# Mutations in an antibody Fv against a Mobiluncus mulieris toxin

The starting design is an antibody Fv modelled against the toxin component of a toxin-antitoxin system from Mobiluncus mulieris. All structures and outcomes here are predictions, so real binding may differ.

Target: MSKIIPSAYKHGFTDADILCAWDNYVWQIVEVQEPPKVIRLGYDSKARALEVGGVFDSEDWLIIHAMKARKKYLQQVPMPVRGYLL

Starting design: VH: QVQLVQSGAEVKETGESLNISCKVSGNPFPVQFLSWVRQMPGNGLEWMGRIHVRASRKNYRPSFQGHVTISADKSTSTAYLQWRSLKASDTAMYYCARIYFDRGYSGPSAAILDIWGQGTMVTVSS VL: EIVMTQSPLTLPVTPGAPASISCRSSQSSDDSDGYYYVDWYLQKPGQSPQLLIYLTSKRFSGVPDRFSGSGSGTDFTLKISRVEAEDVGVYYCMQLYEIPDFGQGTRLEIK

In silico complex, binder last:
């Protein structure tokens, strides 16, 4: 189960947009192993490529960040998958 | 439960136009890519291109670019493969296939062709 | 562009015997993550293709464990530990780099 916290709304995406990109991600980047912190790259319900940041809190994912996917994360995606995000 | 249902077989003449379709039935996804794959008689599979159905972003194998058009209607979750002017060499079976991102918890996300349509046979005579 | 070359093109197998199909890429295609994005598909007679193996060695859901994949660099192998009658068809490897494409296929036959 995922919970969106206030910081994730900073860039004006809705719950539905954020959860769509989070649940249906194309690629996940692990930023921190313990506790797990990840950036998920996926499309929202309006077909926009988002980066969505989450931290695992012993029971649930806390979605702390959501914005239009930036080049710095897109460049970390392997070639066979990157084209689906460009 | 998700199925790809393709339009029926076609018998055409050289120079005619054609539009064949691939409809996603069942529970359509918010993010959806479809690929087209050609199989000429007696030959293997050839990847033709793909499309993001909702964004209409498409990529072609270069040898097919300009000869075919891949398009989509997001309101019906349907992809199309279109010819303006058919050639005898377009005689083939055409498959659509869903691109699915297998999101392994401990491994990389992989783009796989997990669901295939039944195929559309196109026969072009001169 | 990366070309995938399969061998053999035809593979007659006695029922119950092992089978091995080779696929060679024209250039190494591993990414910085250390994975090889090579898949295997089976097209049974009169049917659409179906996925067997992806990421070189991962079995797709529902694929029997008699199928296994391996490889690295430019050399990839699909193995069937004990061939069954239902395994008849054409096997394709597929690479996913830049312009995805299939090998030419290997027809598995029961002799």
């Amino acid at each position: 189960m995922s919970k969106i916290i206030p910081s994730a709304y900073k860039h004006g995406f809705t719950d539905a947009d954020i959860l769509c990109a989070w649940d249906n991600y194309v690629w996940q980047i692990v930023e921190v192993q313990e506790p797990p912190k990840v950036i998920r790259l996926g499309y929202d319900s309006k077909a926009r490529a988002l980066e969505v940041g989450g931290v695992f809190d012993s029971e649930d994912w806390l979605i702390i960040h959501a914005m239009k996917a930036r080049k710095k994360y897109l460049q970390q995606v392997p070639m066979p998958v990157r084209g689906y995000l460009l | 439960q998700v199925q790809l249902v393709q339009s029926g077989a076609e018998v055409k003449e050289t120079g005619e136009s054609l539009n064949i379709s691939c409809k996603v039935s069942g529970n359509p996804f918010p993010v959806q890519f479809l690929s087209w794959v050609r199989q000429m008689p007696g030959n293997g599979l050839e990847w033709m291109g793909r499309i993001h159905v909702r964004a209409s972003r498409k990529n072609y194998r270069p040898s097919f670019q300009g000869h075919v058009t891949i398009s989509a209607d997001k309101s019906t979750s349907t992809a199309y493969l279109q010819w303006r002017s058919l050639k005898a060499s377009d005689t083939a079976m055409y498959y659509c296939a869903r691109i699915y991102f297998d999101r392994g918890y401990s491994g990389p996300s992989a783009a796989i062709l997990d669901i295939w349509g039944q195929g559309t046979m196109v026969t072009v005579s001169s | 562009e990366i070309v995938m070359t399969q061998s053999p093109l035809t593979l007659p197998v006695t029922p119950g015997a092992p089978a091995s199909i080779s696929c060679r890429s024209s250039q190494s295609s591993d990414d910085s993550d250390g994975y090889y994005y090579v898949d295997w598909y089976l097209q049974k007679p009169g049917q659409s293709p179906q996925l067997l193996i992806y990421l070189t060695s991962k079995r797709f859901s529902g694929v029997p464990d008699r199928f296994s994949g391996s490889g690295s660099g430019t050399d990839f192998t699909l193995k069937i530990s004990r061939v069954e009658a239902e395994d008849v068809g054409v096997y394709y490897c597929m690479q996913l780099y830049e312009i995805p494409d299939f090998g030419q296929g290997t027809r598995l036959e029961i002799k």

Binder residues are marked HC (heavy chain) or LC (light chain), and unmarked residues are the target's. Numbering is sequential along each chain.

HC Phe33, HC Arg50, HC Ile99, HC Phe101 and HC Ala111 gather around Tyr84 on a target helix. CDR-H1 and CDR-H2 cover Tyr43 on a strand, while CDR-H3 runs along Asn24 to Trp27. The light chain meets Pro78 to Pro80.

## HC P30I + LC L96F

This candidate is less likely to bind than the starting design, by the model. In CDR-H1, HC Pro30 rests on Cys20, whereas isoleucine only grazes Asn24. The larger LC Phe96 in CDR-L3 reaches Tyr84, but HC Ala111 loses that ring, perhaps through crowding.

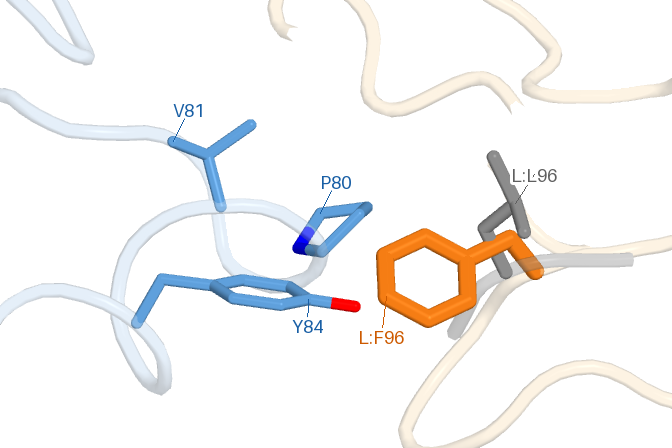
LC L96F near target Pro80, Val81 and Tyr84, with the old side chain gray, the new one orange and target residues blue. The close-ups each come from a single predicted structure, whose polar contacts are dashed; some don't hold up in repeat predictions, and the text doesn't count them.

## HC R50D + HC S109A

The pair is predicted to be strongly deleterious, and the Fv cannot be placed reliably. In the starting design, HC Arg50 of CDR-H2 lies against Tyr84, and HC Ser109 of CDR-H3 hydrogen-bonds to the Val26 backbone. Aspartate shortens the first side chain and reverses its charge, while alanine removes the second's hydroxyl. Either could be responsible.

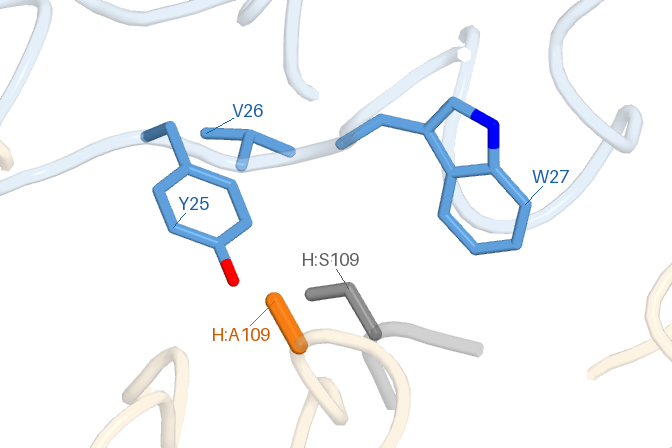
HC S109A beside target Tyr25, Val26 and Trp27.

## HC F101Y + LC Y97T

By the model, binding becomes far less likely, with no dependable arrangement of the complex. HC Phe101 sits against Val26 and Tyr84, where an added hydroxyl may be hard to bury. Threonine also removes the CDR-L3 ring that LC Tyr97 lays on Pro80.

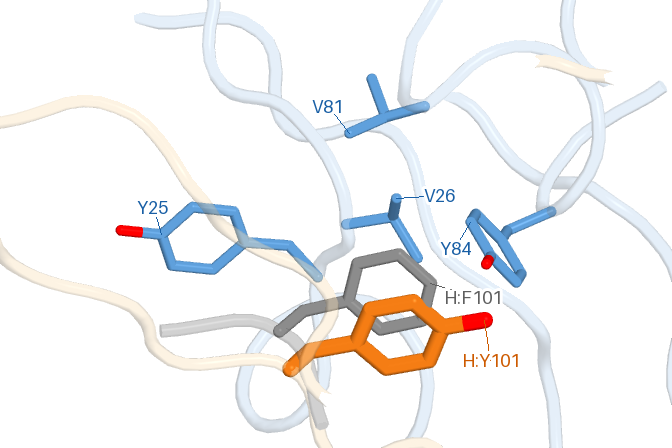
HC F101Y among target Tyr25, Val26, Val81 and Tyr84.

## HC H52I + HC A111P

These mutations are predicted to be beneficial, and both are carried forward in the best design so far. HC His52 in CDR-H2 touches Tyr43, while the nonpolar isoleucine touches Tyr84 as well. HC Pro111 keeps alanine's contact with Tyr84 and may stiffen CDR-H3. Their contributions cannot be separated.

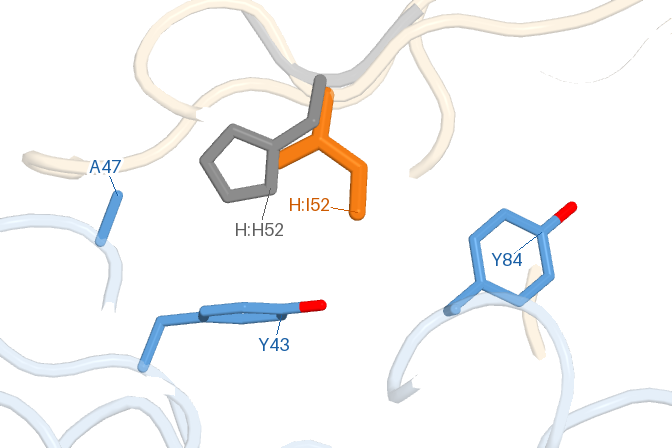
HC H52I with target Tyr43, Ala47 and Tyr84.

## HC P30W + HC R50G

Against the new best design, the predicted effect is severely deleterious, and no clear binding mode emerges. Tryptophan may be too bulky where HC Pro30 meets Cys20, and glycine deletes the side chain that HC Arg50 rests on Tyr84.

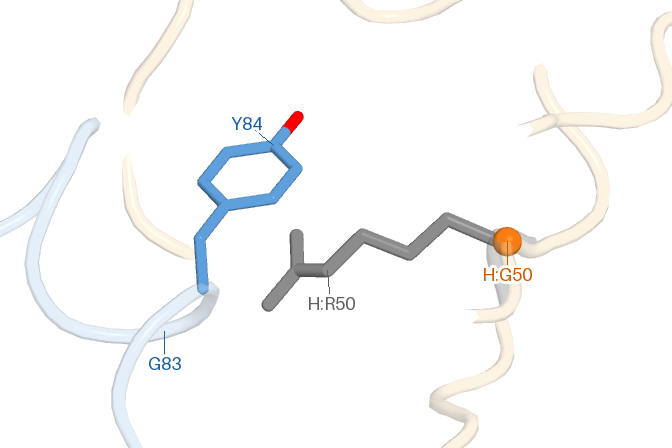
HC R50G, overlaid on the earlier design's pose, near target Gly83 and Tyr84.

## HC F33W + HC R50S

The model finds this candidate much less likely to bind and cannot settle its position. HC Phe33 in CDR-H1 spans Tyr43 and Tyr84, and tryptophan keeps it aromatic but needs more room. Serine again shortens HC Arg50, whose repeated loss in poor candidates makes it a suspect.

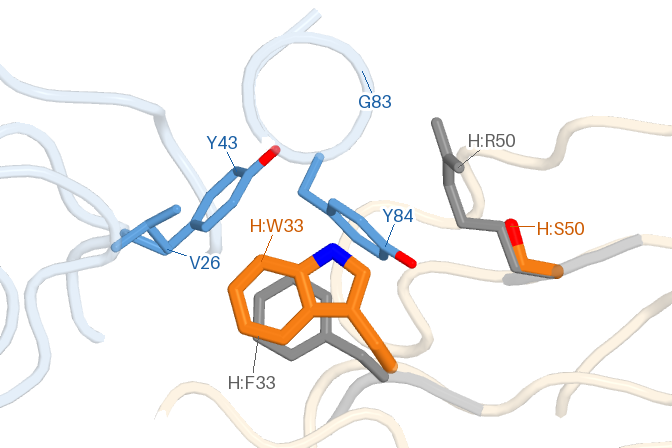
HC F33W + HC R50S, overlaid on the earlier design's pose, with target Val26, Tyr43, Gly83 and Tyr84.

## HC R103S + LC Y97M

A large deleterious effect is predicted. HC Arg103 in CDR-H3 lies along Asn24 and Tyr25 and hydrogen-bonds to the Tyr25 backbone; the short serine keeps only the packing against Tyr25. LC Met97 still meets Pro80, though a flexible chain may suit proline less than a flat ring does.

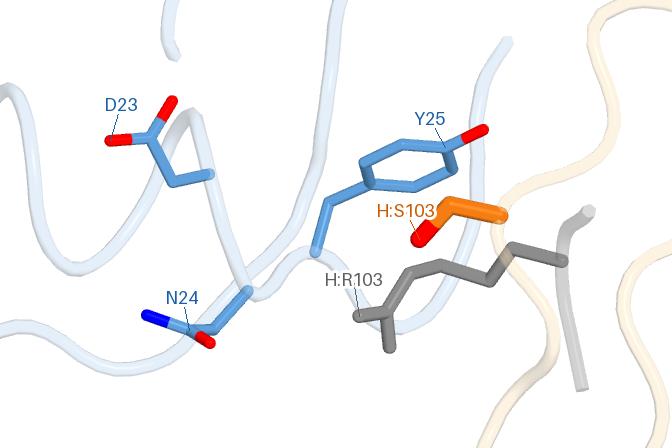
HC R103S next to target Asp23, Asn24 and Tyr25.

## HC V53I + HC S109T

This candidate is more likely to bind, by the model, and becomes the best design so far. With its extra methyl, HC Thr109 packs against Val26 as well as Trp27, although serine's hydrogen bond to the Val26 backbone is absent here. HC position 53 in CDR-H2 has no consistent target contact before or after, so any contribution from it is probably indirect.

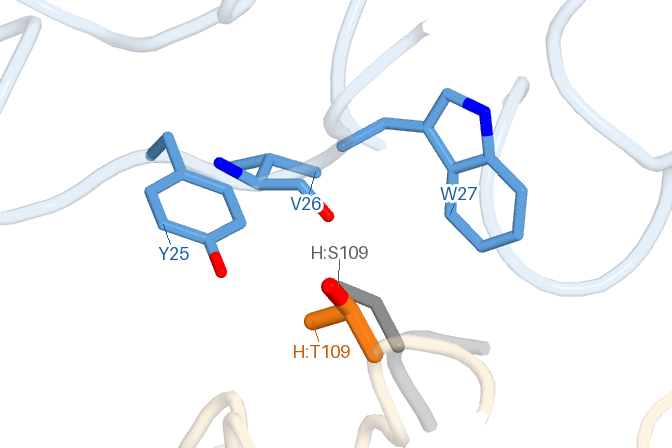
HC S109T alongside target Tyr25, Val26 and Trp27.

## HC F33R + HC I99L

Predicted binding is far less likely, and the complex has no trustworthy geometry. Arginine puts a charge where HC Phe33 contacts Tyr43 and Tyr84. Leucine shifts the branch point of HC Ile99, a CDR-H3 neighbour of Tyr84. The first is the harsher change chemically, but neither is tested alone.

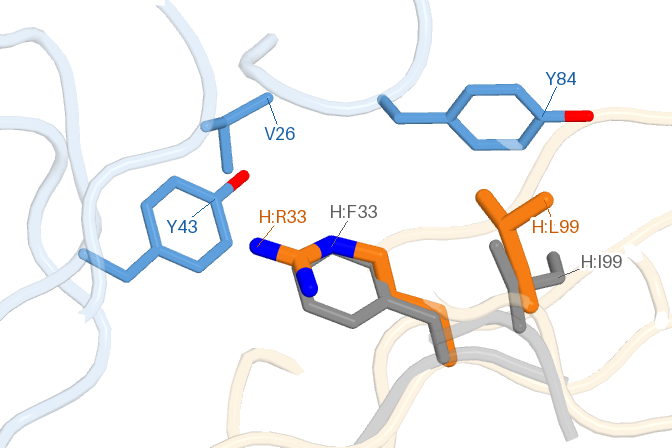
HC F33R + HC I99L with target Val26, Tyr43 and Tyr84.

## HC R54Q + HC R57Q

Together these CDR-H2 mutations are predicted to be highly deleterious. In the best design so far, HC Arg57 lies against Leu86 and hydrogen-bonds to its backbone, whereas glutamine only brushes Tyr43, Leu85 and Leu86. HC position 54 makes glancing contact either way. Lost reach or positive charge may outweigh the hydrogen bonds that appear elsewhere.

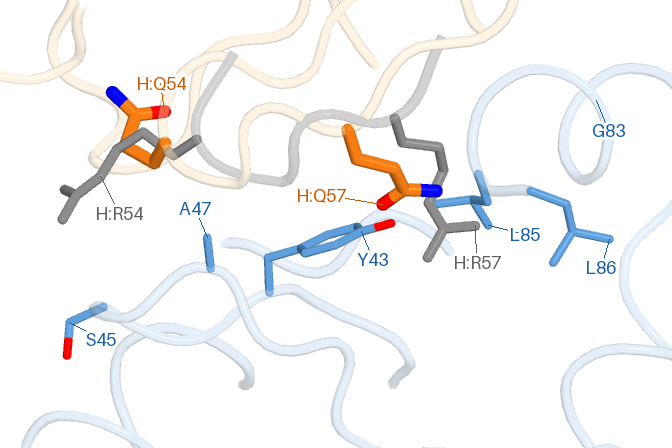
HC R54Q + HC R57Q near target Tyr43, Ser45, Ala47, Gly83, Leu85 and Leu86.

## HC A55S + LC L96S

With these serines, the model makes binding much less likely. HC Ala55 in CDR-H2 skims Tyr43 and Ala47, and serine skims only Ala47. LC position 96 stays at the fringe of Pro80. Elsewhere HC Ile52 loses Tyr84, while HC Arg50 gains a hydrogen bond to it. These mixed shifts do not explain so large an effect.

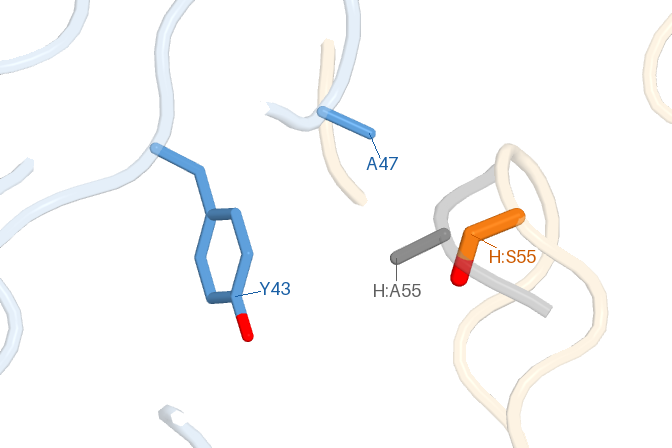
HC A55S beside target Tyr43 and Ala47.

## HC I99R + HC P108Q

This CDR-H3 pair is predicted to be deleterious. HC Arg99 keeps isoleucine's contact with Tyr84 and adds a hydrogen bond, and HC Gln108 stays on Trp27 as proline does. However, HC Pro111 loses Tyr84. Burying a charge or loosening the loop may cost more than the new bond returns.

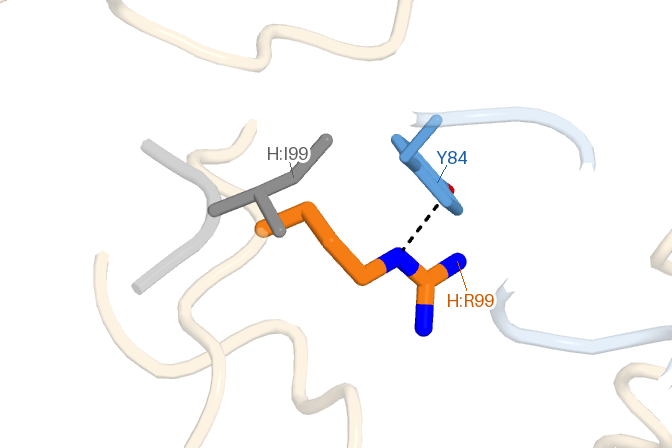
HC I99R at target Tyr84.

## HC F33L + HC F101D

The candidate is far less likely to bind, by the model, which finds no convincing placement for it. Both mutations remove aromatic rings from around Tyr84. Leucine offers less flat surface to Tyr43, and aspartate brings a charge to the nonpolar Val26, probably a poor match.

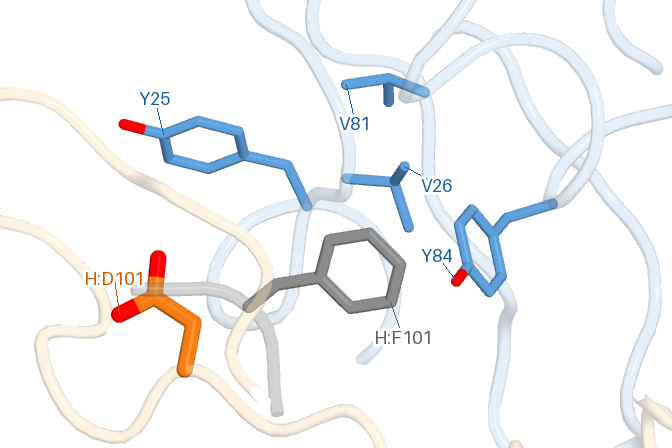
HC F101D, overlaid on the earlier design's pose, among target Tyr25, Val26, Val81 and Tyr84.

## HC F101S + HC P111E

Here too the prediction is strongly deleterious, leaving the Fv's position uncertain. HC Phe101 and HC Pro111 together cover Val26, Val81 and Tyr84. A small polar serine and a charged glutamate are unlikely to shield this hydrophobic patch as well.

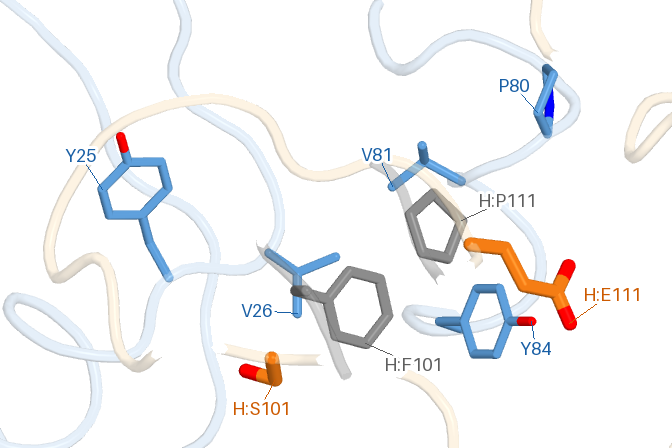
HC F101S + HC P111E, overlaid on the earlier design's pose, with target Tyr25, Val26, Pro80, Val81 and Tyr84.

## HC F29N + LC Y97G

The model rates this candidate less likely to bind. In CDR-H1, HC Phe29 hardly reaches Asn24, while asparagine packs against it and forms a hydrogen bond. LC Gly97, lacking tyrosine's ring, only grazes Met79 and Pro80. That loss plausibly outweighs the polar gain.

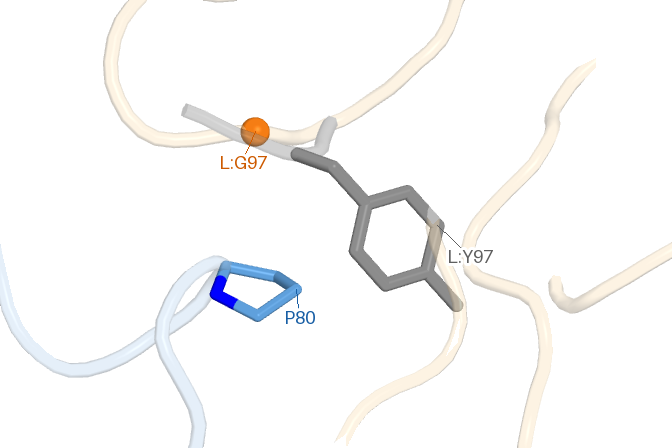
LC Y97G at target Pro80.

## HC F33W + HC S106D

A beneficial effect is predicted, and both mutations join the best design so far. HC Trp33 retains phenylalanine's packing against Tyr43 and Tyr84 and adds a hydrogen bond to Tyr43, as its indole NH allows. HC Arg50 also gains a hydrogen bond to Tyr84. HC position 106 in CDR-H3 makes no lasting contact as either residue, though its new charge could matter. The result suggests that HC R50S was the liability when paired with HC F33W earlier.

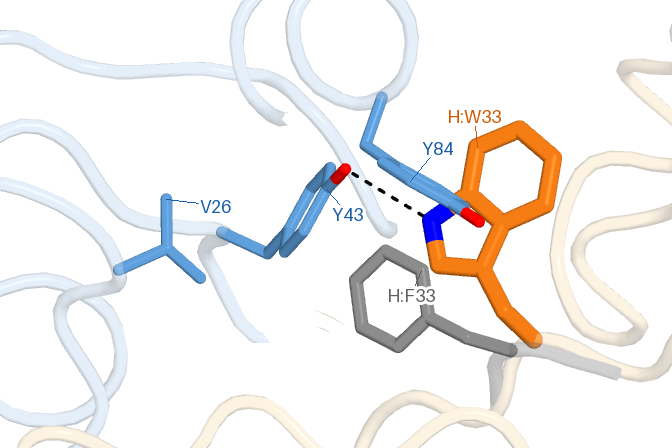
HC F33W with target Val26, Tyr43 and Tyr84.

## HC F29Y + HC I99L

These mutations are predicted to be deleterious. HC Tyr29 gives up phenylalanine's faint contact with Asn24, while HC Leu99 meets Tyr84 as isoleucine does. The contacts offer no clear cause, although isoleucine's branching may fit better.

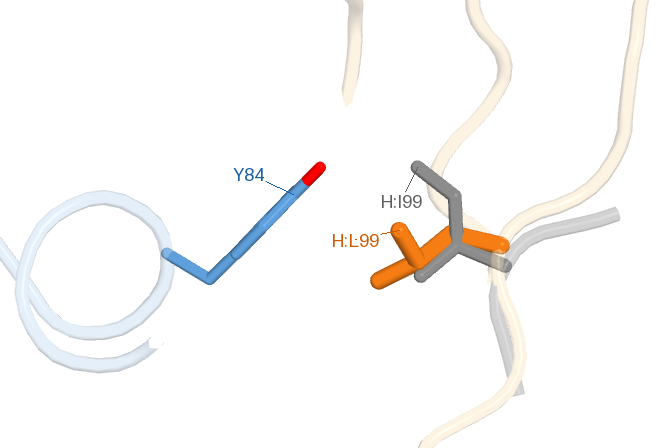
HC I99L at target Tyr84.

## Final design: HC F33W + H52I + V53I + S106D + S109T + A111P

The best design overall is far more likely to bind than the starting design, by the model, and its interface is predicted with confidence. Its light chain is unchanged.

Final design: VH: QVQLVQSGAEVKETGESLNISCKVSGNPFPVQWLSWVRQMPGNGLEWMGRIIIRASRKNYRPSFQGHVTISADKSTSTAYLQWRSLKASDTAMYYCARIYFDRGYDGPTAPILDIWGQGTMVTVSS VL: EIVMTQSPLTLPVTPGAPASISCRSSQSSDDSDGYYYVDWYLQKPGQSPQLLIYLTSKRFSGVPDRFSGSGSGTDFTLKISRVEAEDVGVYYCMQLYEIPDFGQGTRLEIK

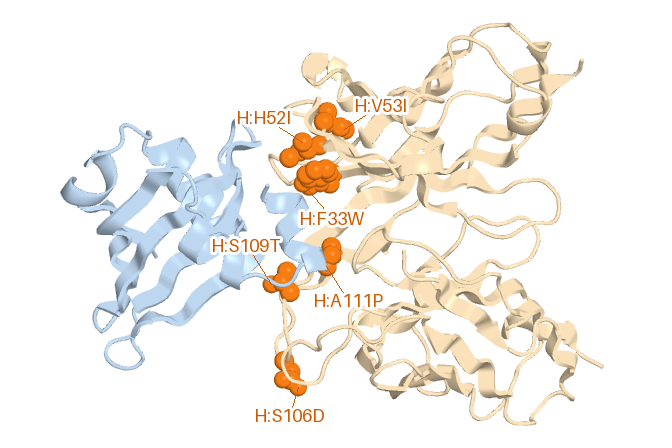
The final complex, with the target pale blue, the binder pale orange and side chains that differ from the start as orange spheres.

## What the predictions favor

Mutations come in pairs throughout, so preferences at single positions are inferences. At the centre, the predictions favor aromatic and nonpolar cover for Tyr43, Tyr84 and Val26: tryptophan at HC 33, phenylalanine at HC 101, isoleucine at HC 52 and HC 99, and proline at HC 111. HC Arg50 supplies both packing and a hydrogen bond to Tyr84, and every candidate lacking it fares far worse.

Around this core, they favor long arginines at HC 57 and HC 103 that reach the target backbone, HC Pro108 against Trp27, and the ring of LC Tyr97 on Pro80. Threonine suits HC 109, where in the final design it both packs against Val26 and hydrogen-bonds to its backbone.

The predictions argue against shortening those arginines, replacing HC Phe101 even with tyrosine, or putting charges at HC 33, 99, 101 or 111. A new hydrogen bond appears most useful when the core packing survives alongside it.